The starting design was a minibinder of 82 residues, set against a DUF7718 domain-containing protein from a Chloroflexota bacterium.

Target sequence: MRHVEFRRLLEDNIALRVEFDSERGRIIHFVAQLECQFDDDETWIAVVRYDTAHGYAHRDTMHPHQREEKTRMTMQDYNEAFTMAVNDIVGRRREYYRRYETWLKK

Starting design: RELTMVEFAEAFFERAGYEVTSKTSPDKTELTARHPDGDEYVFFLPNDPEANRFSSATQAIMVFAFMGFKGYEPIIEELLRQ

Backbone model:
Amino acid sequence: MRHVEFRRLLEDNIALRVEFDSERGRIIHFVAQLECQFDDDETWIAVVRYDTAHGYAHRDTMHPHQREEKTRMTMQDYNEAFTMAVNDIVGRRREYYRRYETWLKK
Amino acid sequence: RELTMVEFAEAFFERAGYEVTSKTSPDKTELTARHPDGDEYVFFLPNDPEANRFSSATQAIMVFAFMGFKGYEPIIEELLRQ
């Protein structure tokens, strides 16, 4: 079984954190998380997380003032789910940033 | 001799045009790969000899494929021939 962990800086205040275990070319479990810094705060805050913590792939949408939302991903194959998760985070990073920033100001 | 995961990652990113630096602690090596266009990766690799080695070419390919790295196959093949 192979463990991989890396962090990719997408923009000065936006990062992707990835962690997965794999066996024979197949992902056993993963985390793909968008982390952001807001205003002058140096703290990195989790904004969106894709993971397999409950035995299936899902997305957690973080919210500063209320409970996170869980959305189950439709694909069963973790390799496909992981690829989609990374592409979503990278492609929508600024949209996710602005949405969370708006919620923070409430 | 076989390359460690740290040595393999360093060679890979250098061949891909990244500037590589590392910071080693007793348990792990933190490898930073920065490209002039602003792309940056930070890897957390174990120092343990048993854990710090790819078991096959397939395993190495899978790790770098999941990073979404375009054009990784020829680089990996070159490094594994050594």

All structures and binding outcomes described here were computed, and none was measured. The binder's third strand lay alongside a target strand, with binder E40, V42 and F44 making backbone hydrogen bonds to target L9, R7 and E5, respectively. Binder D39 formed a salt bridge with target R8. The binder's second helix covered a largely nonpolar surface that included target V4, F6, F20, I27 and F82.

Step 1 replaced E with F at position 40, where the binder's glutamate had rested against target L9 and paired with its backbone. The variant was a poorer predicted binder and could not be placed reliably on the target. A bulky ring may fit badly at this end of the paired strands.

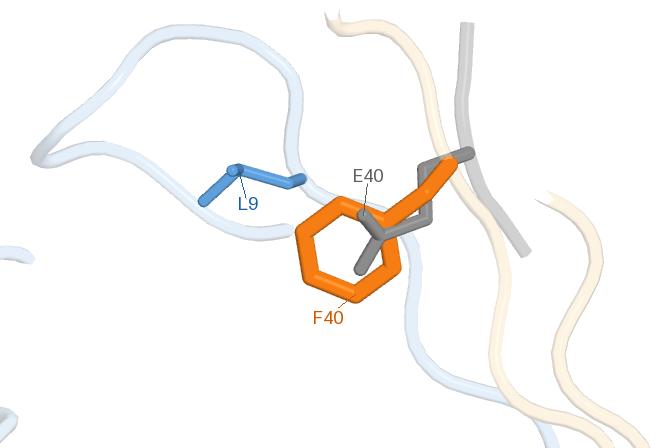
E to F at position 40 near target L9, with the old side chain gray, the new one orange and target residues blue. Dashes in these pictures mark polar contacts in a single prediction; the description keeps to bonds found in a majority of the models.

Step 2 combined F to H at position 43, M to I at position 62 and F to T at position 66. Binder F43 had touched target F6, M62 had met target S22 and G25, and F66 had lain against target F20, I27, N79 and F82. The set was expected to reduce affinity, and no dependable pose emerged. Putting polar groups into a nonpolar interface was a plausible cause.

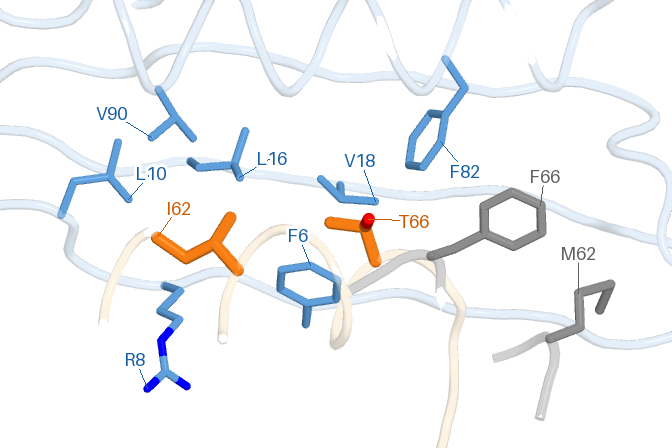
F to T at position 66 and M to I at position 62, with target residues including F6, L16 and F82.

Step 3 made T to L at position 58, which had no stable target contact, and Q to V at position 59, which had leaned on target R2. The pair was predicted to be harmful and left the binding mode uncertain. Valine is shorter than glutamine and less suited to a helix, though neither replacement was tested alone.

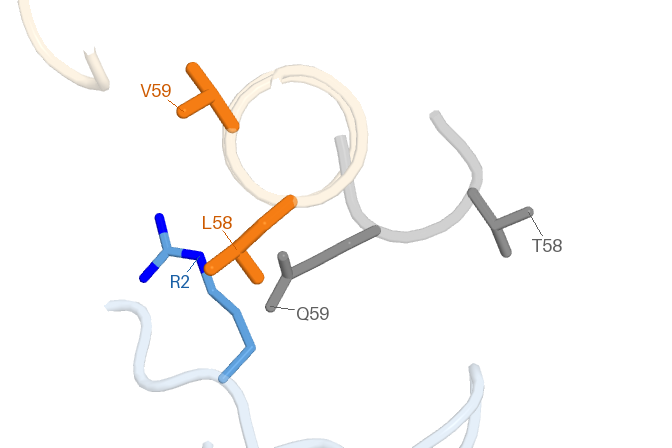
T to L at position 58 and Q to V at position 59, overlaid on the parent's pose near target R2.

Step 4 introduced E to V at position 40, S to E at position 55 and F to A at position 66. Binder E40 had adjoined target L9, S55 had lacked a lasting contact, and F66 had touched target F20, I27, N79 and F82. This variant was a better predicted binder and became the parent sequence. Binder V40 kept the backbone bond to target L9, E55 formed a salt bridge with target R2 and a hydrogen bond to the backbone of target M1, and A66 sat against target F6 and F82. Binder K28, Q59 and M62 gained contacts with target E5, S22 and I27, respectively, while binder Y41 left target F6. Charge pairing and a closer fit of the helix may both have contributed.

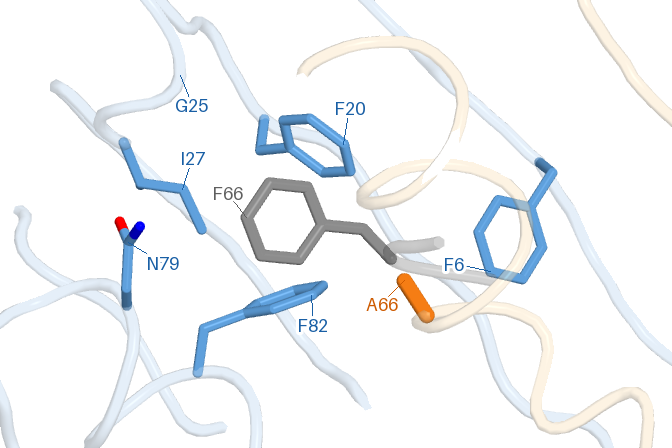
F to A at position 66, with target F6, F20, I27 and F82.

Step 5 comprised M to E at position 5, Y to D at position 41 and F to N at position 44. The old residues had rested on target R2, R8 and E5, respectively, with hydrogen bonds from the latter two. The combination was expected to reduce affinity sharply and gave no trustworthy pose. Acids near arginines apparently could not compensate for the loss of large packing side chains.

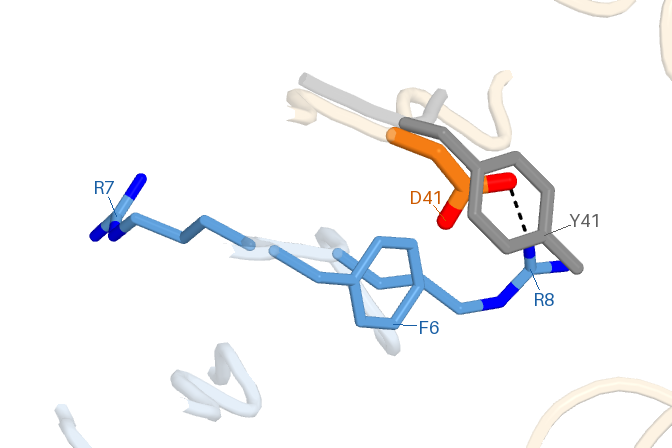
Y to D at position 41, with target F6, R7 and R8.

Step 6 paired A to I at position 66, which had touched target F6 and F82, with G to W at position 68, a loop position that had grazed target R8. The result was a poorer predicted binder with an unresolved placement. Either larger side chain could have crowded the interface, and the loop may have needed glycine's flexibility.

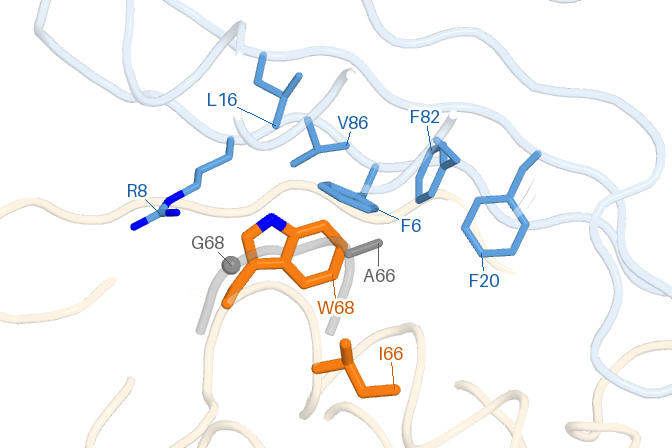
A to I at position 66 and G to W at position 68, overlaid on the parent's pose near target F6, R8 and F82.

Step 7 brought together M to V at position 5, Y to W at position 41 and M to L at position 62. Binder M5 had contacted target R2, Y41 had lain on and hydrogen-bonded to target R8, and M62 had touched target F20, G25 and I27. Together they were predicted to be harmful. No reliable complex was obtained, so contacts could not show which replacement was responsible.

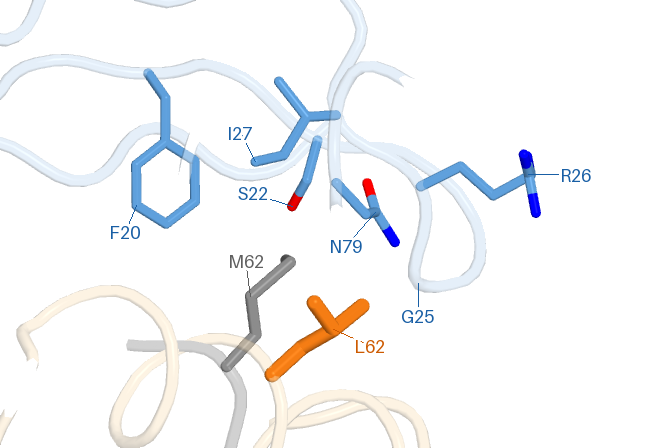
M to L at position 62, with target F20, G25, I27 and N79.

Step 8 replaced P with E at position 49, a binder loop position with no persistent target contact. This was expected to reduce affinity, and the pose became uncertain. The proline may have served indirectly by stiffening the loop.

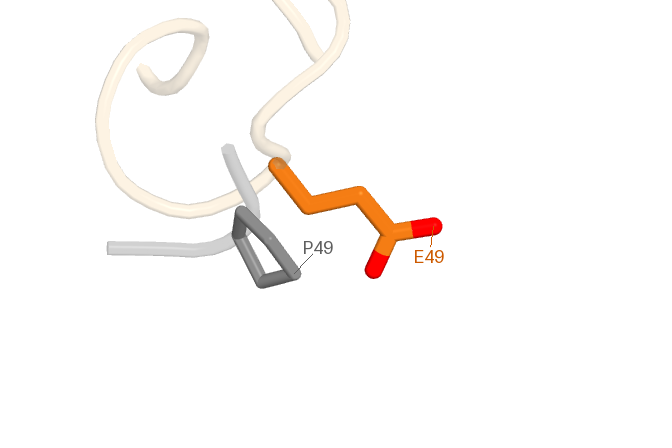
P to E at position 49, with no target residue near enough to be drawn.

Step 9 made Y to H at position 41, until then against target R8, and M to R at position 62, until then against target F20, G25 and I27. The variant was a poorer predicted binder and did not dock convincingly. A charge beside nonpolar residues was probably costly, and histidine offered less packing surface than tyrosine.

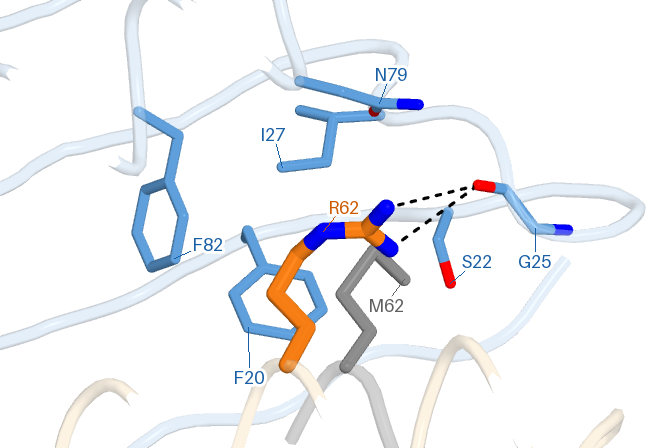
M to R at position 62, with target F20, I27 and F82.

Step 10 replaced M with Q at position 67, where the methionine had touched target F6 and its backbone had hydrogen-bonded to target R8. This replacement alone was predicted to be very harmful, leaving no credible pose. Since the two side chains are similar in length, the likely problem was a polar amide at a nonpolar site.

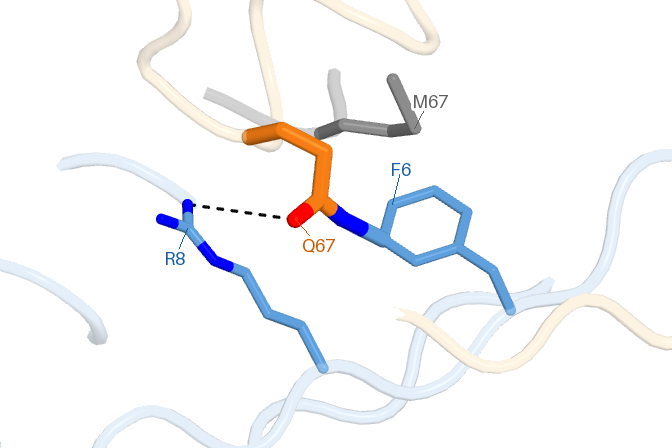
M to Q at position 67, with target F6 and R8.

Step 11 combined E to D at position 50, R to G at position 53 and Q to S at position 59. Binder E50 had brushed target R2, R53 had made a backbone hydrogen bond to it, and Q59 had lain against it while hydrogen-bonding to target S22. The set was expected to reduce affinity. Binder G53 kept the backbone bond, but D50 had no stable contact, S59 only skimmed target R2 and G25, and E55 lost its bonds to target M1 and R2. The shorter side chains seemed unable to hold this polar corner together.

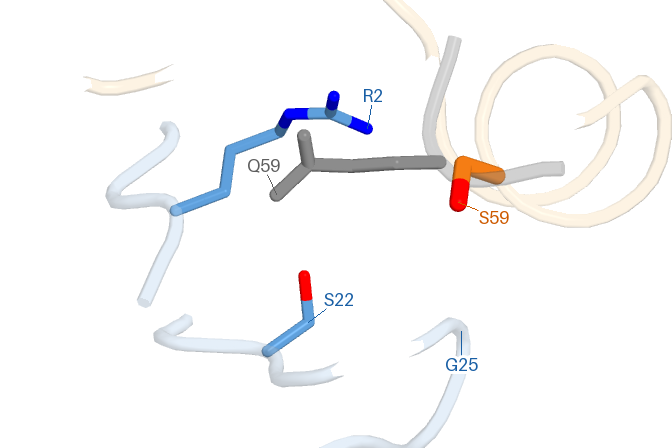
Q to S at position 59, with target R2, S22 and G25.

Step 12 introduced K to R at position 28, F to T at position 43 and F to P at position 44. Binder K28 had formed a salt bridge with target E5, F43 had touched target F6, and F44 had both packed and backbone-paired with target E5. The outcome was a poorer predicted binder without a well-defined pose. Proline lacks a backbone amide hydrogen and may have disrupted the strand pairing, while threonine removed aromatic packing.

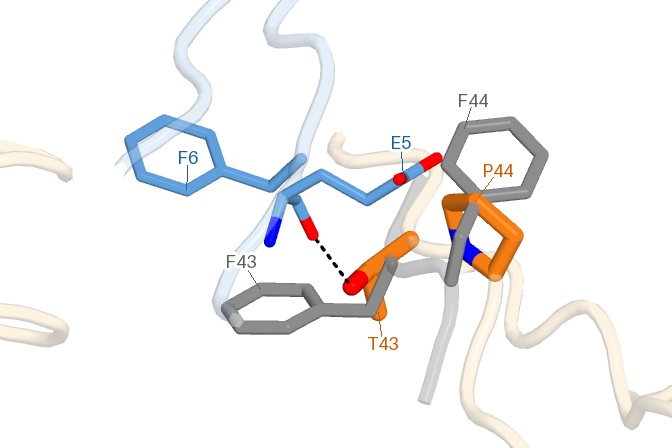
F to T at position 43 and F to P at position 44, with target E5 and F6.

Step 13 paired Y to W at position 41, which had packed and hydrogen-bonded with target R8, and T to L at position 58, which had only grazed target G25. The pair was expected to enhance affinity greatly, and the variant became the parent sequence. Binder W41 spanned target F6 and R8, while L58 lightly touched target R24 and G25. Binder Q59, M62 and V63 gained packing with target V4, S22 and F6, respectively, although binder M5, R53 and E55 each lost a contact at target M1 or R2. The broader ring and a better-seated helix were plausible causes, but the credit could not be divided. Both replacements had appeared in unfavorable sets in steps 3 and 7, so context mattered.

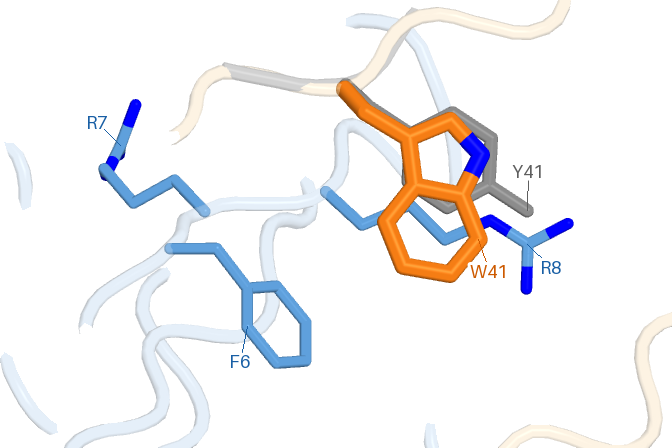
Y to W at position 41, with target F6, R7 and R8.

Step 14 repeated P to E at position 49, still without a stable target contact in the new parent sequence. It was again predicted to be harmful, even though binder E49 now formed a salt bridge with target R2. The loop's shape may have been worth more than an additional charge pair.

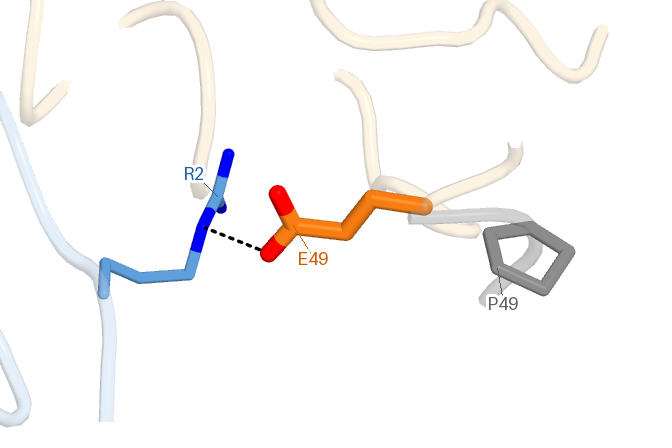
P to E at position 49, with target R2.

Step 15 made V to I at position 42, F to S at position 43 and F to M at position 44. Binder V42 and F44 had paired with the backbone of target R7 and E5, and F43 had rested on target F6. This variant was a much poorer predicted binder. The pose shifted so that binder S43 paired with target E5 and binder D39 with target L9, losing its salt bridge to target R8. Binder I42 met target F6, M44 skimmed target H3 and V4, and W41 moved from target R8 to E5. The phenylalanines had probably helped keep the strands in register.

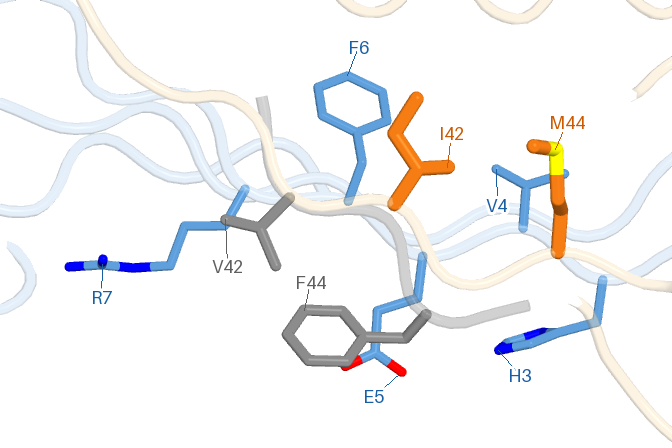
V to I at position 42 and F to M at position 44, with target H3 through R7.

Step 16 replaced M with Q at position 5, where the methionine had made only glancing contact with target R2. This was expected to reduce affinity markedly, although binder Q5 gained a hydrogen bond to the backbone of target H3. The contacts did not explain the loss. Methionine may have supported the binder's own packing, which would also fit steps 5 and 7.

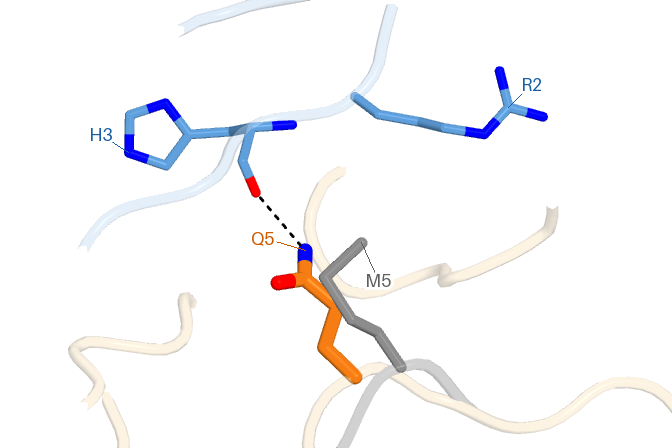
M to Q at position 5, with target R2 and H3.

Step 17 replaced N with S at position 52, a loop position that had brushed target R2. It was predicted to be harmless but offered no gain, so the parent sequence was kept. Binder S52 made no lasting contact, suggesting that the original one mattered little.

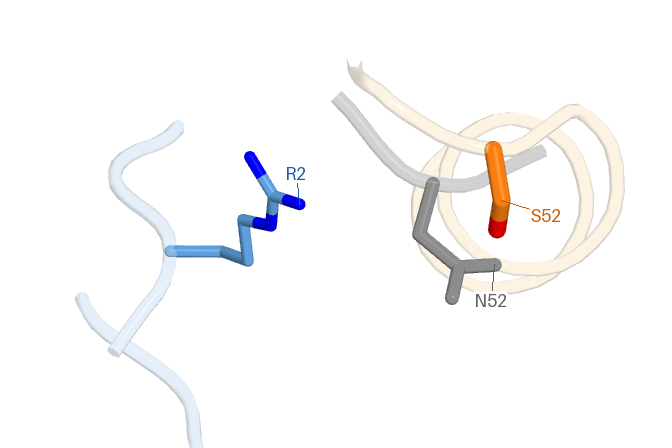
N to S at position 52, with target R2.

Step 18 combined A to M at position 51, which had no regular target contact, with Q to E at position 59, which had lain against target R2 and V4. The variant was a poorer predicted binder. Binder M51 and S56 gained contacts with target R2, A66 reached target T83, and E59 made a salt bridge to target R2 and a hydrogen bond to target S22. However, position 59 no longer packed against target V4, and binder M62 left target S22. The lost packing, or the cost of partly burying a charge, may have outweighed these gains.

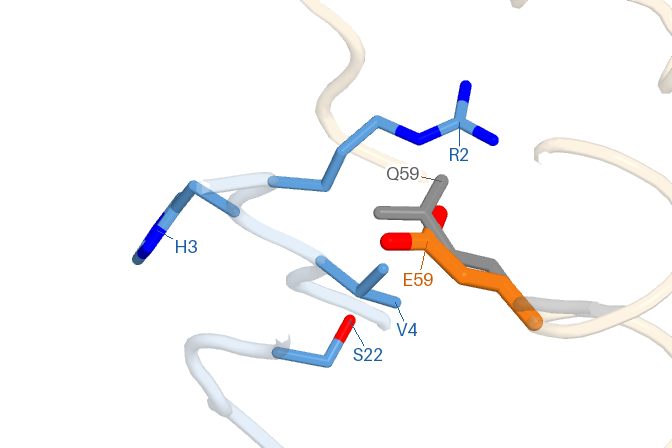
Q to E at position 59, with target R2, V4 and S22.

Step 19 replaced M with L at position 62, where the methionine had touched target F20, S22, G25 and I27. This was predicted to be helpful, and the replacement was retained. Binder L62 sat against target F20, I27 and N79. Binder F43 and L45 gained packing with target V4 and binder M5 with target R2, while binder E55 lost its salt bridge to target R2. The less flexible leucine probably fitted this nonpolar patch more snugly, a benefit that its companions or the earlier parent sequence may have masked in step 7.

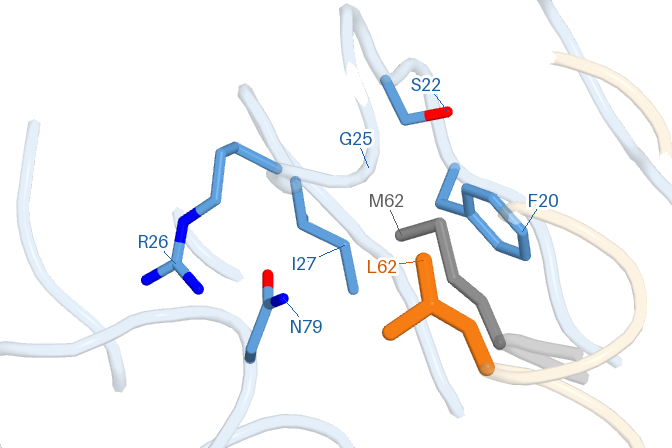
M to L at position 62, with target F20, I27 and N79.

This variant was the best overall and a far better predicted binder than the starting design, with a confidently modelled interface. It carried V40, W41, E55, L58, L62 and A66.

Final design: RELTMVEFAEAFFERAGYEVTSKTSPDKTELTARHPDGDVWVFFLPNDPEANRFESALQAILVFAAMGFKGYEPIIEELLRQ

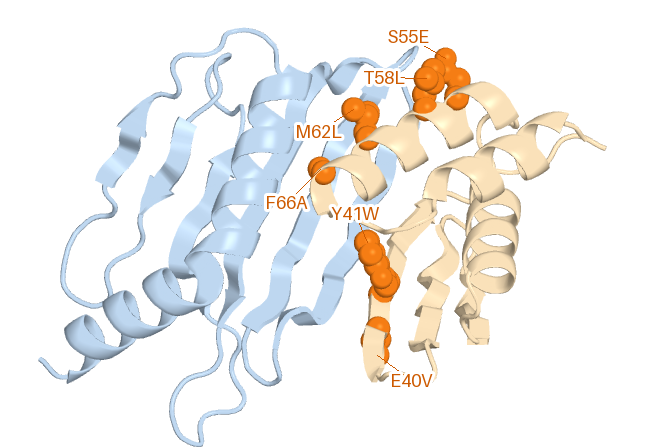
The final complex, with the target pale blue, the binder pale orange and side chains that differ from the start as orange spheres.

The predictions favored a binder strand paired with the target backbone through binder V42 and F44, with aromatic side chains at binder positions 41, 43 and 44 covering target V4, E5, F6 and R8. Binder D39 supplied an acid for target R8. On the binder helix, they favored nonpolar L62, V63 and M67 against the surface formed by target F6, L16, F20, I27 and V86, with a small A66 facing target F82 and with L58 beside target R24 and G25. Near target R2, the preferred design used polar E55, S56 and Q59, and every set that altered Q59 fared worse.

Away from the main packing surface, the predictions favored keeping binder M5 and P49. They disfavored phenylalanine at binder position 40 and glutamine at position 67 and, less certainly because these came in combinations, polar residues at positions 43 and 62, added bulk at positions 66 and 68, and proline in the pairing strand. A new salt bridge or hydrogen bond did not by itself make a better predicted binder.